# Shaping a minibinder against a GNAT family acetyltransferase

Let us begin with a phenylalanine. It sits in a loop of our target, a GNAT family acetyltransferase from Ligilactobacillus saerimneri, and our 88-residue starting minibinder meets it with both a strand and a helix.

The target: MIANRFRVSLRPFRDADLDDVIDYASQPAVAQAANFPVCTTLGQGMFFLRRLQMTGRAVVLTTSQKVIGNVCLYPIFDPDQGIDEQKVELGYALNQDYWKQGLGTQAVALAIIWAQEAGYRVIEAYVYQDNIASQRVLEKNGFKRLPAPEISLNTGLQIGYQLNI

The starting binder: MKILEETDKKLVVKYSDDQKLVLTREDDFYVVRLVDKDDNVLESTSMKLVKGGTILLTGDKNVRLARAAVRVLNKKKGKWKIKSIDDN

Predicted structure:
């Protein structure tokens, strides 16, 4: 069977991505869903891009080479063990203009490959309870919902998901 | 959990080989810092426990650092124990 070709790819962020990054990072719905401070100034965008260069990969449309989002892999702290060398937390964000096109599902699928290549065995992700779209993206990629959430934030309740790879 | 320092107002735990998680209790909020072996602050946030178990981030929006702090507090007993999320 021939799988659909991926319409996005991942690559390291570059300084030249700044305008595309500000484009999605200035969108309040994106910033809220992905848990970062909305970028309303050039300085905020530059700071965000520097962080993305350390922990993330650009989600790039293959046809136009526009950067439409990011995936990131973050360390997970366990009080008993410290940083768990086998586990990683996945975050992702997409430009709101590109939602509901299957692109989040593709970006997460590529991030899973990235985590496997980096030697991780478990991926965790946390999504707001009212963000049904992101819950579906994770579930389509085989993530399973964890038991009761660890933390309730003033911005909403987050649901944990886990994938064994 | 490896506790490196504990007083009434400060709790320091090992985070990694060269980093520590430092929680400072104020009257009604916690300051959370990730520091290196030389005590340089790498990340910081602050948070409040709101009635009903909700955590209000009052410093930099760093949900992952706050989550690490909550995991530490949930392992502690007595004075440092955070209230259950089901108090609501």
């Amino acid at each position: 069977m021939i799988a659909n070709r991926f319409r996005v790819s991942l690559r390291p962020f570059r300084d030249a991505d700044l305008d595309d990054v500000i484009d999605y990072a200035s969108q309040p719905a994106v910033a809220q869903a992905a848990n970062f401070p909305v970028c309303t100034t050039l300085g905020q965008g530059m700071f965000f891009l520097r962080r993305l260069q350390m922990t993330g990969r650009a989600v790039v449309l293959t046809t136009s080479q526009k950067v439409i989002g990011n995936v990131c892999l973050y360390p997970i702290f366990d009080p008993d063990q410290g940083i768990d060398e086998q586990k990683v937390e996945l975050g992702y964000a997409l430009n709101q203009d590109y939602w509901k096109q299957g692109l989040g599902t593709q970006a997460v699928a590529l991030a899973i490959i990235w985590a496997q290549e980096a030697g991780y065995r478990v991926i965790e992700a946390y999504v707001y309870q009212d963000n049904i779209a992101s819950q579906r993206v994770l579930e389509k990629n085989g993530f399973k919902r964890l038991p009761a959430p660890e933390i309730s934030l003033n911005t909403g309740l987050q649901i944990g998901y886990q994938l064994n790879i | 959990m490896k506790i490196l320092e504990e007083t009434d107002k400060k709790l320091v735990v090992k985070y990694s080989d060269d980093q520590k998680l430092v929680l400072t209790r104020e009257d009604d909020f916690y300051v959370v810092r990730l520091v290196d072996k030389d005590d340089n602050v790498l990340e910081s946030t602050s948070m409040k426990l709101v009635k009903g178990g909700t955590i209000l981030l009052t410093g930099d929006k760093n949900v992952r650092l706050a989550r690490a702090a909550v995991r530490v507090l949930n392992k502690k007993k007595g004075k440092w124990k955070i209230k259950s999320i089901d108090d609501n």

Every structure and outcome here is a computed prediction, and none has been tested in the laboratory.

That phenylalanine is target Phe77, and around it gather binder Tyr15, Ala68 and Val72. The binder's helix also reaches acidic target residues through Arg67, Arg71 and Lys75, while its sixth strand pairs with the target backbone around Ser152. Each round adds mutations to the best design so far, which we call the reference.

## Round 1: R67I and A68L

R67I and A68L, both in the helix, are strongly disfavored by the calculation. Binder Arg67 forms a salt bridge with target Glu89, hydrogen-bonds to Gln158 and leans on Tyr126. Isoleucine trades all that for a contact with target Ile151. Leu68 still meets target Phe77, so the lost polar network is the likelier cause, though we cannot separate the mutations.

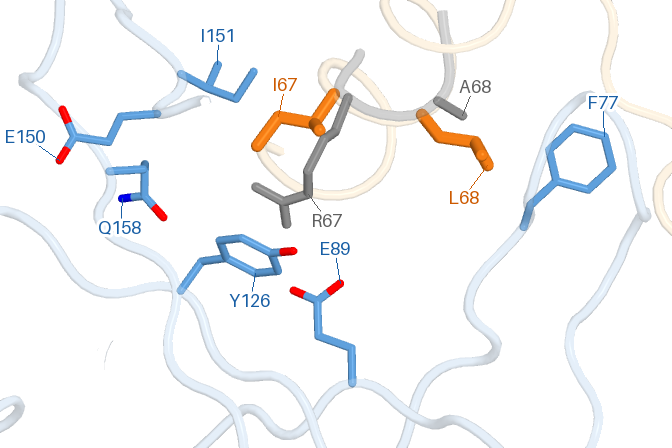
R67I and A68L near target Phe77, Glu89, Tyr126 and Gln158, with old side chains gray, new ones orange and target residues blue. The close-ups each come from a single predicted structure, whose polar contacts are dashed; the discussion ignores those that don't recur across predictions.

## Round 2: L21I and T54Y

With L21I and T54Y, predicted stability is about unchanged. In the third strand, Ile21 settles against target Phe77, which leucine only grazes. In the sixth, Tyr54 rests on target Ser152 but gives up threonine's hydrogen bond to it, along with contacts to Leu153 and Asn154. Gain and loss may cancel, and we keep the reference.

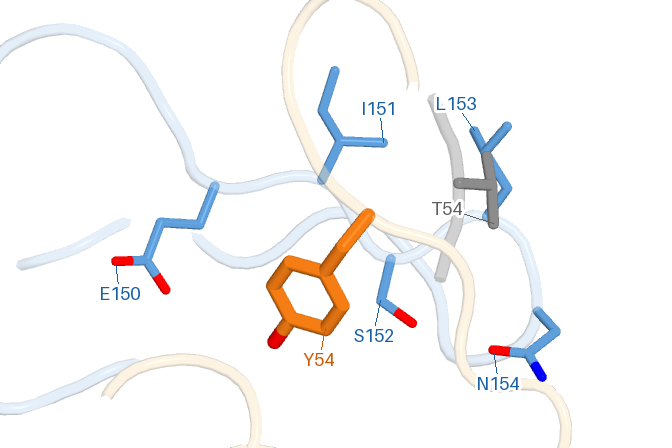
T54Y beside the target stretch from Glu150 to Asn154.

## Round 3: L56A and V70I

L56A and V70I leave the calculation essentially indifferent, and neither is kept. The smaller Ala56 still touches target Asn154 from the sixth strand, and the larger Ile70 still touches target Ile151 from the helix. With partners preserved, these modest changes in hydrophobic size appear tolerated.

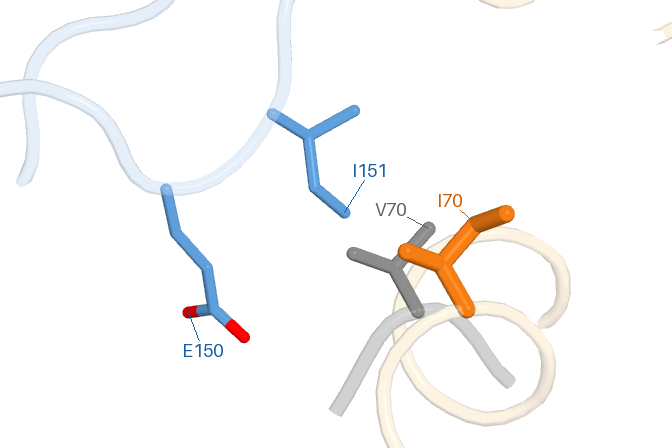
V70I with target Glu150 and Ile151.

## Round 4: R64Y and A68S

The helix mutations R64Y and A68S come out roughly neutral in the prediction. Tyrosine removes a positive charge close to target Arg51 while keeping contact with Tyr74 and Glu89, and Ser68 stays against target Phe77. You might expect less repulsion to help, but other contacts shift, and binder Arg71 loses its hydrogen bond to the Phe77 backbone. The reference stands.

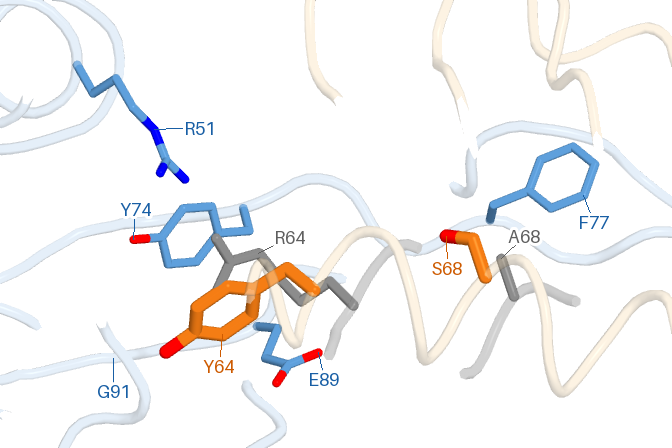
R64Y and A68S among target Arg51, Tyr74, Phe77 and Glu89.

## Round 5: G53Y, I55F and R67L

Together, G53Y, I55F and R67L are predicted to destabilize the complex. In the sixth strand, Tyr53 hardly engages the target, while Phe55 adds contact with target Leu153 but drops the backbone hydrogen bond to Asn154. Leu67, like isoleucine before it, finds target Ile151 and abandons Glu89, Tyr126 and Gln158. The repetition suggests that a hydrocarbon side chain is a poor substitute for this arginine.

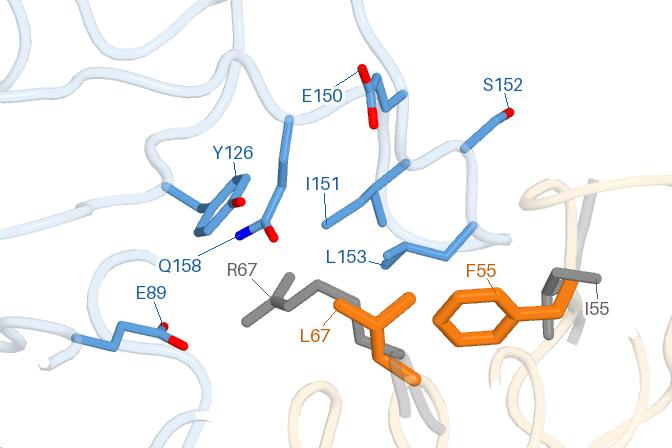
I55F and R67L with target Glu89, Tyr126, Ile151, Leu153 and Gln158.

## Round 6: K14W and L57V

K14W and L57V are favored by the calculation and enter the reference. In the second strand, Lys14 only brushes target Phe77, whereas tryptophan lies against Gln81 and Gly82. A broad ring plausibly suits the backbone that a glycine leaves exposed. In the sixth strand, Val57 exchanges leucine's faint touch on target Asn154 for hydrophobic contact with Leu153. Either could be responsible. Meanwhile, binder Arg71 switches its salt bridge from target Glu150 to Glu124.

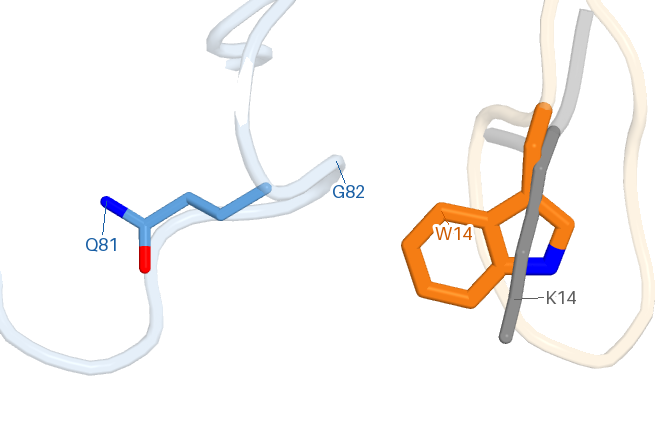
K14W beside target Gln81 and Gly82.

## Round 7: V13L, L49P and V63A

The combination of V13L, L49P and V63A is predicted to stabilize the complex, so we carry it forward. Leu13, longer than valine, reaches from the second strand to target Phe77 and Pro79, and binder Lys2 joins the same loop with a backbone hydrogen bond to Pro79. In the helix, Ala63 keeps target Leu153 and releases Asn35. Pro49, in the fifth strand, has no lasting target contact. Fuller coverage of the Phe77 loop is a reasonable explanation, though no mutation is tested alone.

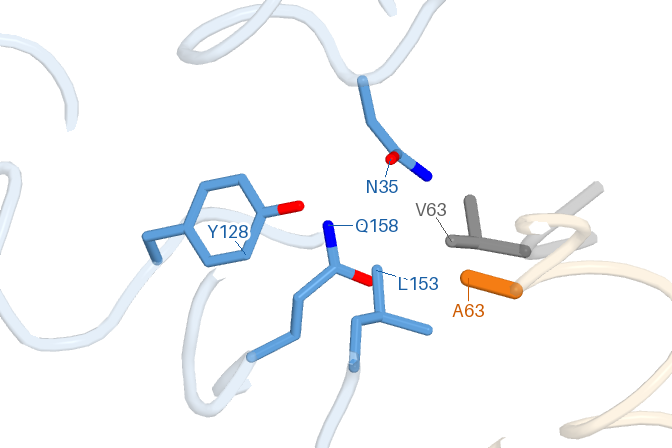
V63A with target Asn35, Tyr128, Leu153 and Gln158.

## Round 8: L13Y and W14Y

Now take L13Y and W14Y: the calculation favors them, and they become part of the reference. Tyr13 retains target Phe77 and Pro79, and Tyr14 retains target Gln81 and Gly82. Aromatic rings often sit well against proline and phenylalanine. Still, the partners are the same and binder Met1 and Lys2 lose some interactions with this loop, so the contacts do not explain the gain.

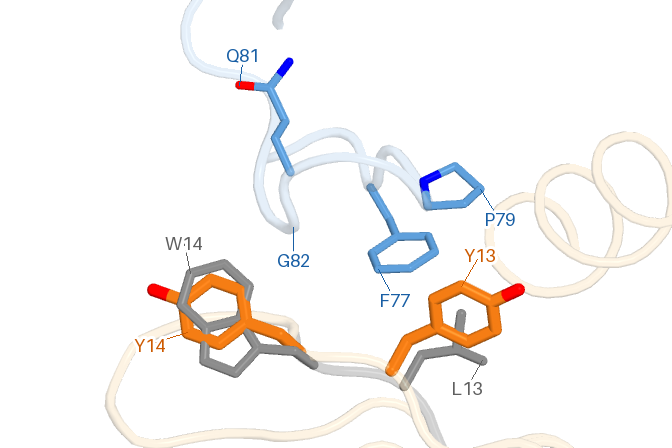
L13Y and W14Y with target Phe77, Pro79, Gln81 and Gly82.

## Round 9: Y14L, K61M and K75H

Y14L, K61M and K75H are disfavored by the calculation. Leu14 loses the ring's close contact with target Gln81 and Gly82. At the helix position, His75 keeps target Pro79 but replaces lysine's salt bridge to Asp80 with a hydrogen bond. Met61, in a binder loop, touches target Leu153 just as lysine does in the reference. A looser hold on the Phe77 loop is the likely cost.

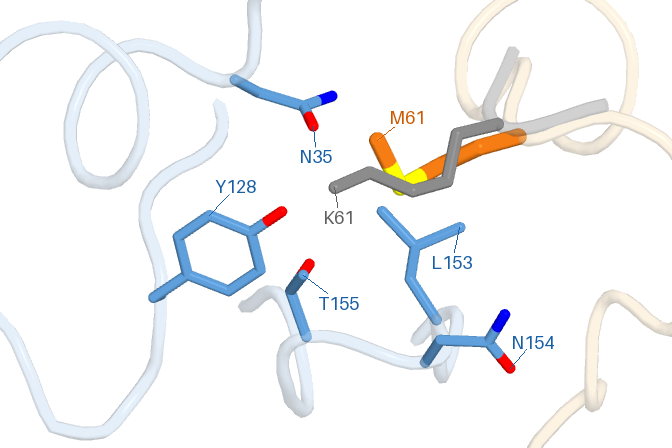
K61M near target Asn35, Leu153, Asn154 and Thr155.

## Round 10: Y14F and R64H

Introducing Y14F and R64H is predicted to destabilize the complex. Phe14 lacks only tyrosine's hydroxyl and still covers target Gln81 and Gly82. His64 stays on target Tyr74, hydrogen-bonds to Glu89 and eases the like-charge approach to Arg51. It all looks harmless, and the contacts offer no clear reason for the result.

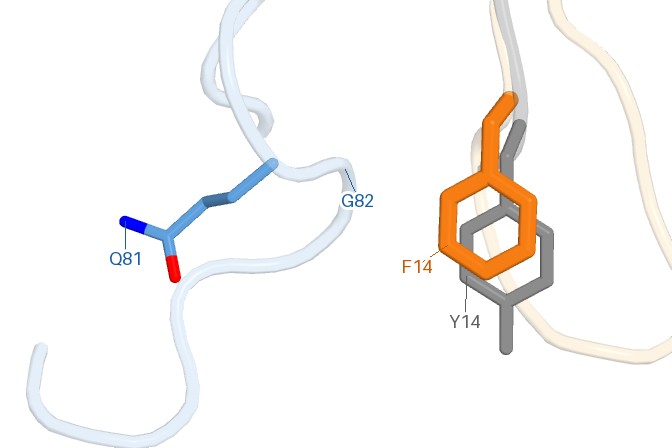
Y14F next to target Gln81 and Gly82.

## Round 11: K61M and A68I

K61M paired with A68I is disfavored in the prediction. Met61 moves from target Leu153 to Asn35 and Thr155, while Ile68 remains on target Phe77. Farther away, binder Tyr14 leaves target Gln81 and Gly82, and binder Tyr15 loses its backbone hydrogen bond with Ile83. Perhaps the bulky, branched isoleucine shifts the binder against that loop, since the earlier design with Met61 keeps this bond.

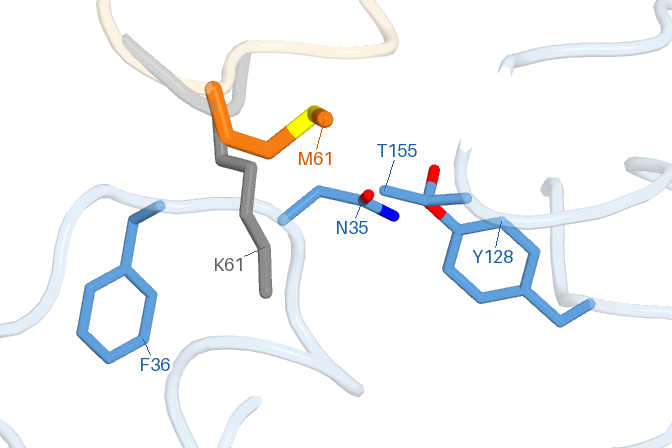
K61M near target Asn35, Phe36, Tyr128 and Thr155, with the old binder laid onto the new pose.

## Round 12: Y15L, R67A and R71M

Y15L, R67A and R71M are predicted to destabilize the complex severely. The binder can no longer be placed reliably, so we can only discuss what is removed. Tyr15 supplies a ring against target Phe77 and Ile83, Arg67 holds the network around target Glu89, and Arg71 bridges to target Glu124. Stripping aromatic packing and charge pairing together probably costs too much, though their shares are unknown.

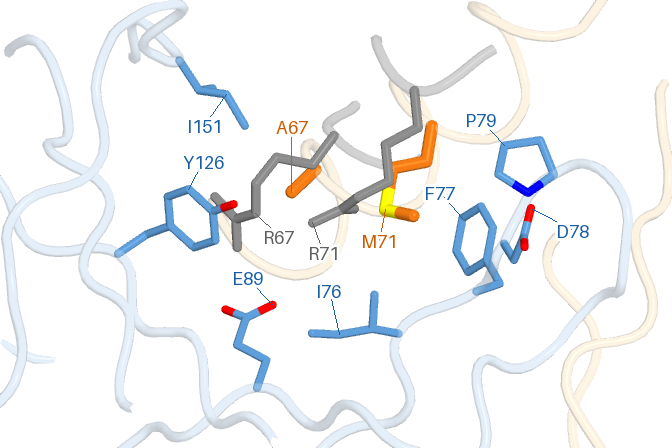
R67A and R71M with target Phe77, Pro79, Glu89, Tyr126 and Ile151.

## Round 13: S16M and L21Y

Given S16M and L21Y, the calculation strongly disfavors the design. Locally, both find partners: Met16 reaches target Ile83 from the second strand, and Tyr21 meets target Phe77, as leucine does in the current reference. But binder Tyr14 again comes off Gln81 and Gly82, and Tyr15 loses its backbone bond to Ile83. The added bulk may pry the strand from the target loop.

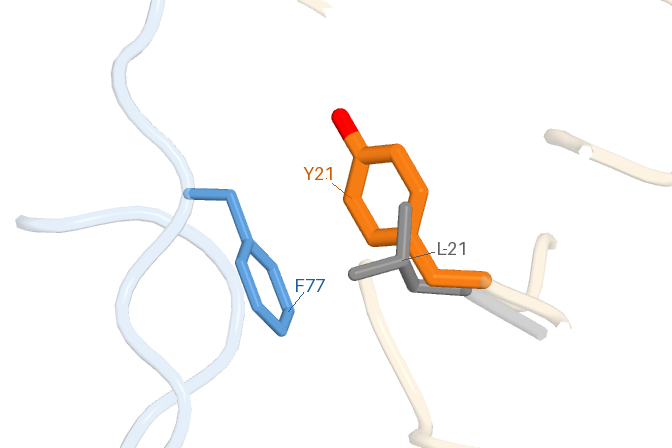
L21Y beside target Phe77.

## Round 14: Y14Q, L56Q and K61L

For Y14Q, L56Q and K61L, the prediction is a large destabilization. Flexible, polar Gln14 only skims the loop that tyrosine covers, and Gln56 gives up leucine's contact with target Ser152. Leu61 turns from target Leu153 toward Asn35 and Phe36. Packing thus thins at both main target loops, which may account for the size of the effect.

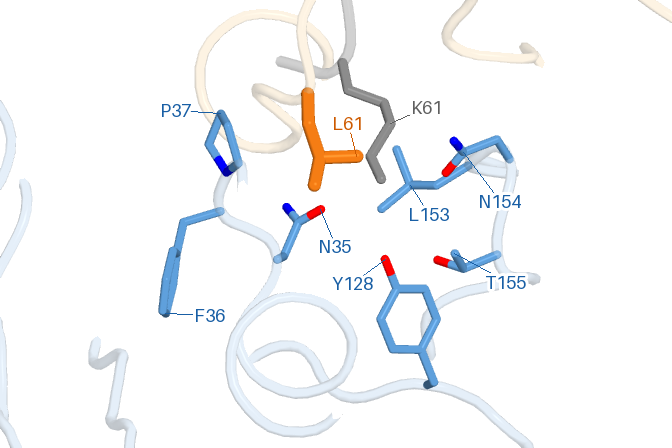
K61L among target Asn35, Phe36, Pro37 and Leu153.

## Round 15: F29K, I55V and L56E

F29K, I55V and L56E are disfavored by the calculation. Position 29, in a binder loop, has no persistent target contact either way. Ile55 pairs its backbone with target Glu150 and Ser152, whereas Val55 pairs with Ser152 and Asn154. Glu56 makes little contact, and binder Val57 loses its backbone bond to Ser152 and its contact with Leu153. The strand seems to slide along the target, though an effect of F29K on the fold is also possible.

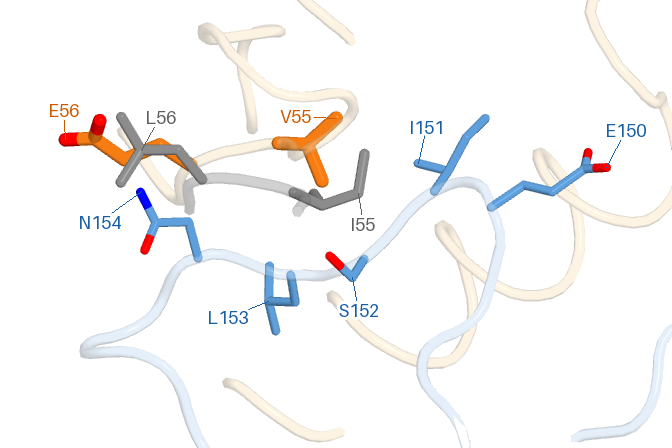
I55V and L56E along target Glu150 to Asn154.

## What this target wants

The best design is the reference from round 8, strongly favored over the start and with a confidently predicted interface. It carries V13Y, K14Y, L49P, L57V and V63A.

Its sequence: MKILEETDKKLVYYYSDDQKLVLTREDDFYVVRLVDKDDNVLESTSMKPVKGGTILVTGDKNARLARAAVRVLNKKKGKWKIKSIDDN

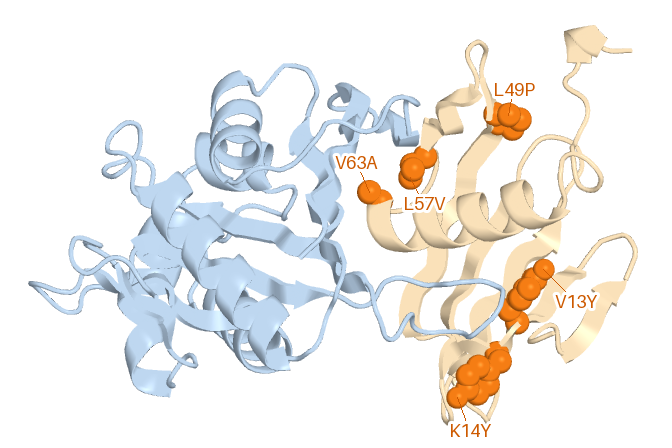
The whole final complex, with the target pale blue, the binder pale orange and side chains that differ from the start as orange spheres.

So we return to target Phe77. The predictions favor covering its loop with tyrosines at binder positions 13, 14 and 15, with the backbone of 15 bonded to target Ile83. Binder Leu21, Ala68 and Val72 complete the hydrophobic surround. Designs with much more bulk at 21 or 68 are disfavored, though always alongside other mutations.

On the helix, the predictions favor long, positive side chains: Arg67 for target Glu89, Arg71 for Glu124 and Lys75 for Asp80. The case is strongest for Arg67, since every design replacing it fares worse.

Along the sixth strand, they favor backbone pairing around target Ser152, with aliphatic Ile55 and Val57 against target Ile151 and Leu153. Alanine is tolerated at 56, while designs with glutamine or glutamate there are disfavored. Finally, the predictions warn against buying a new side-chain contact at the price of the ring packing and backbone pairing that hold the Phe77 loop.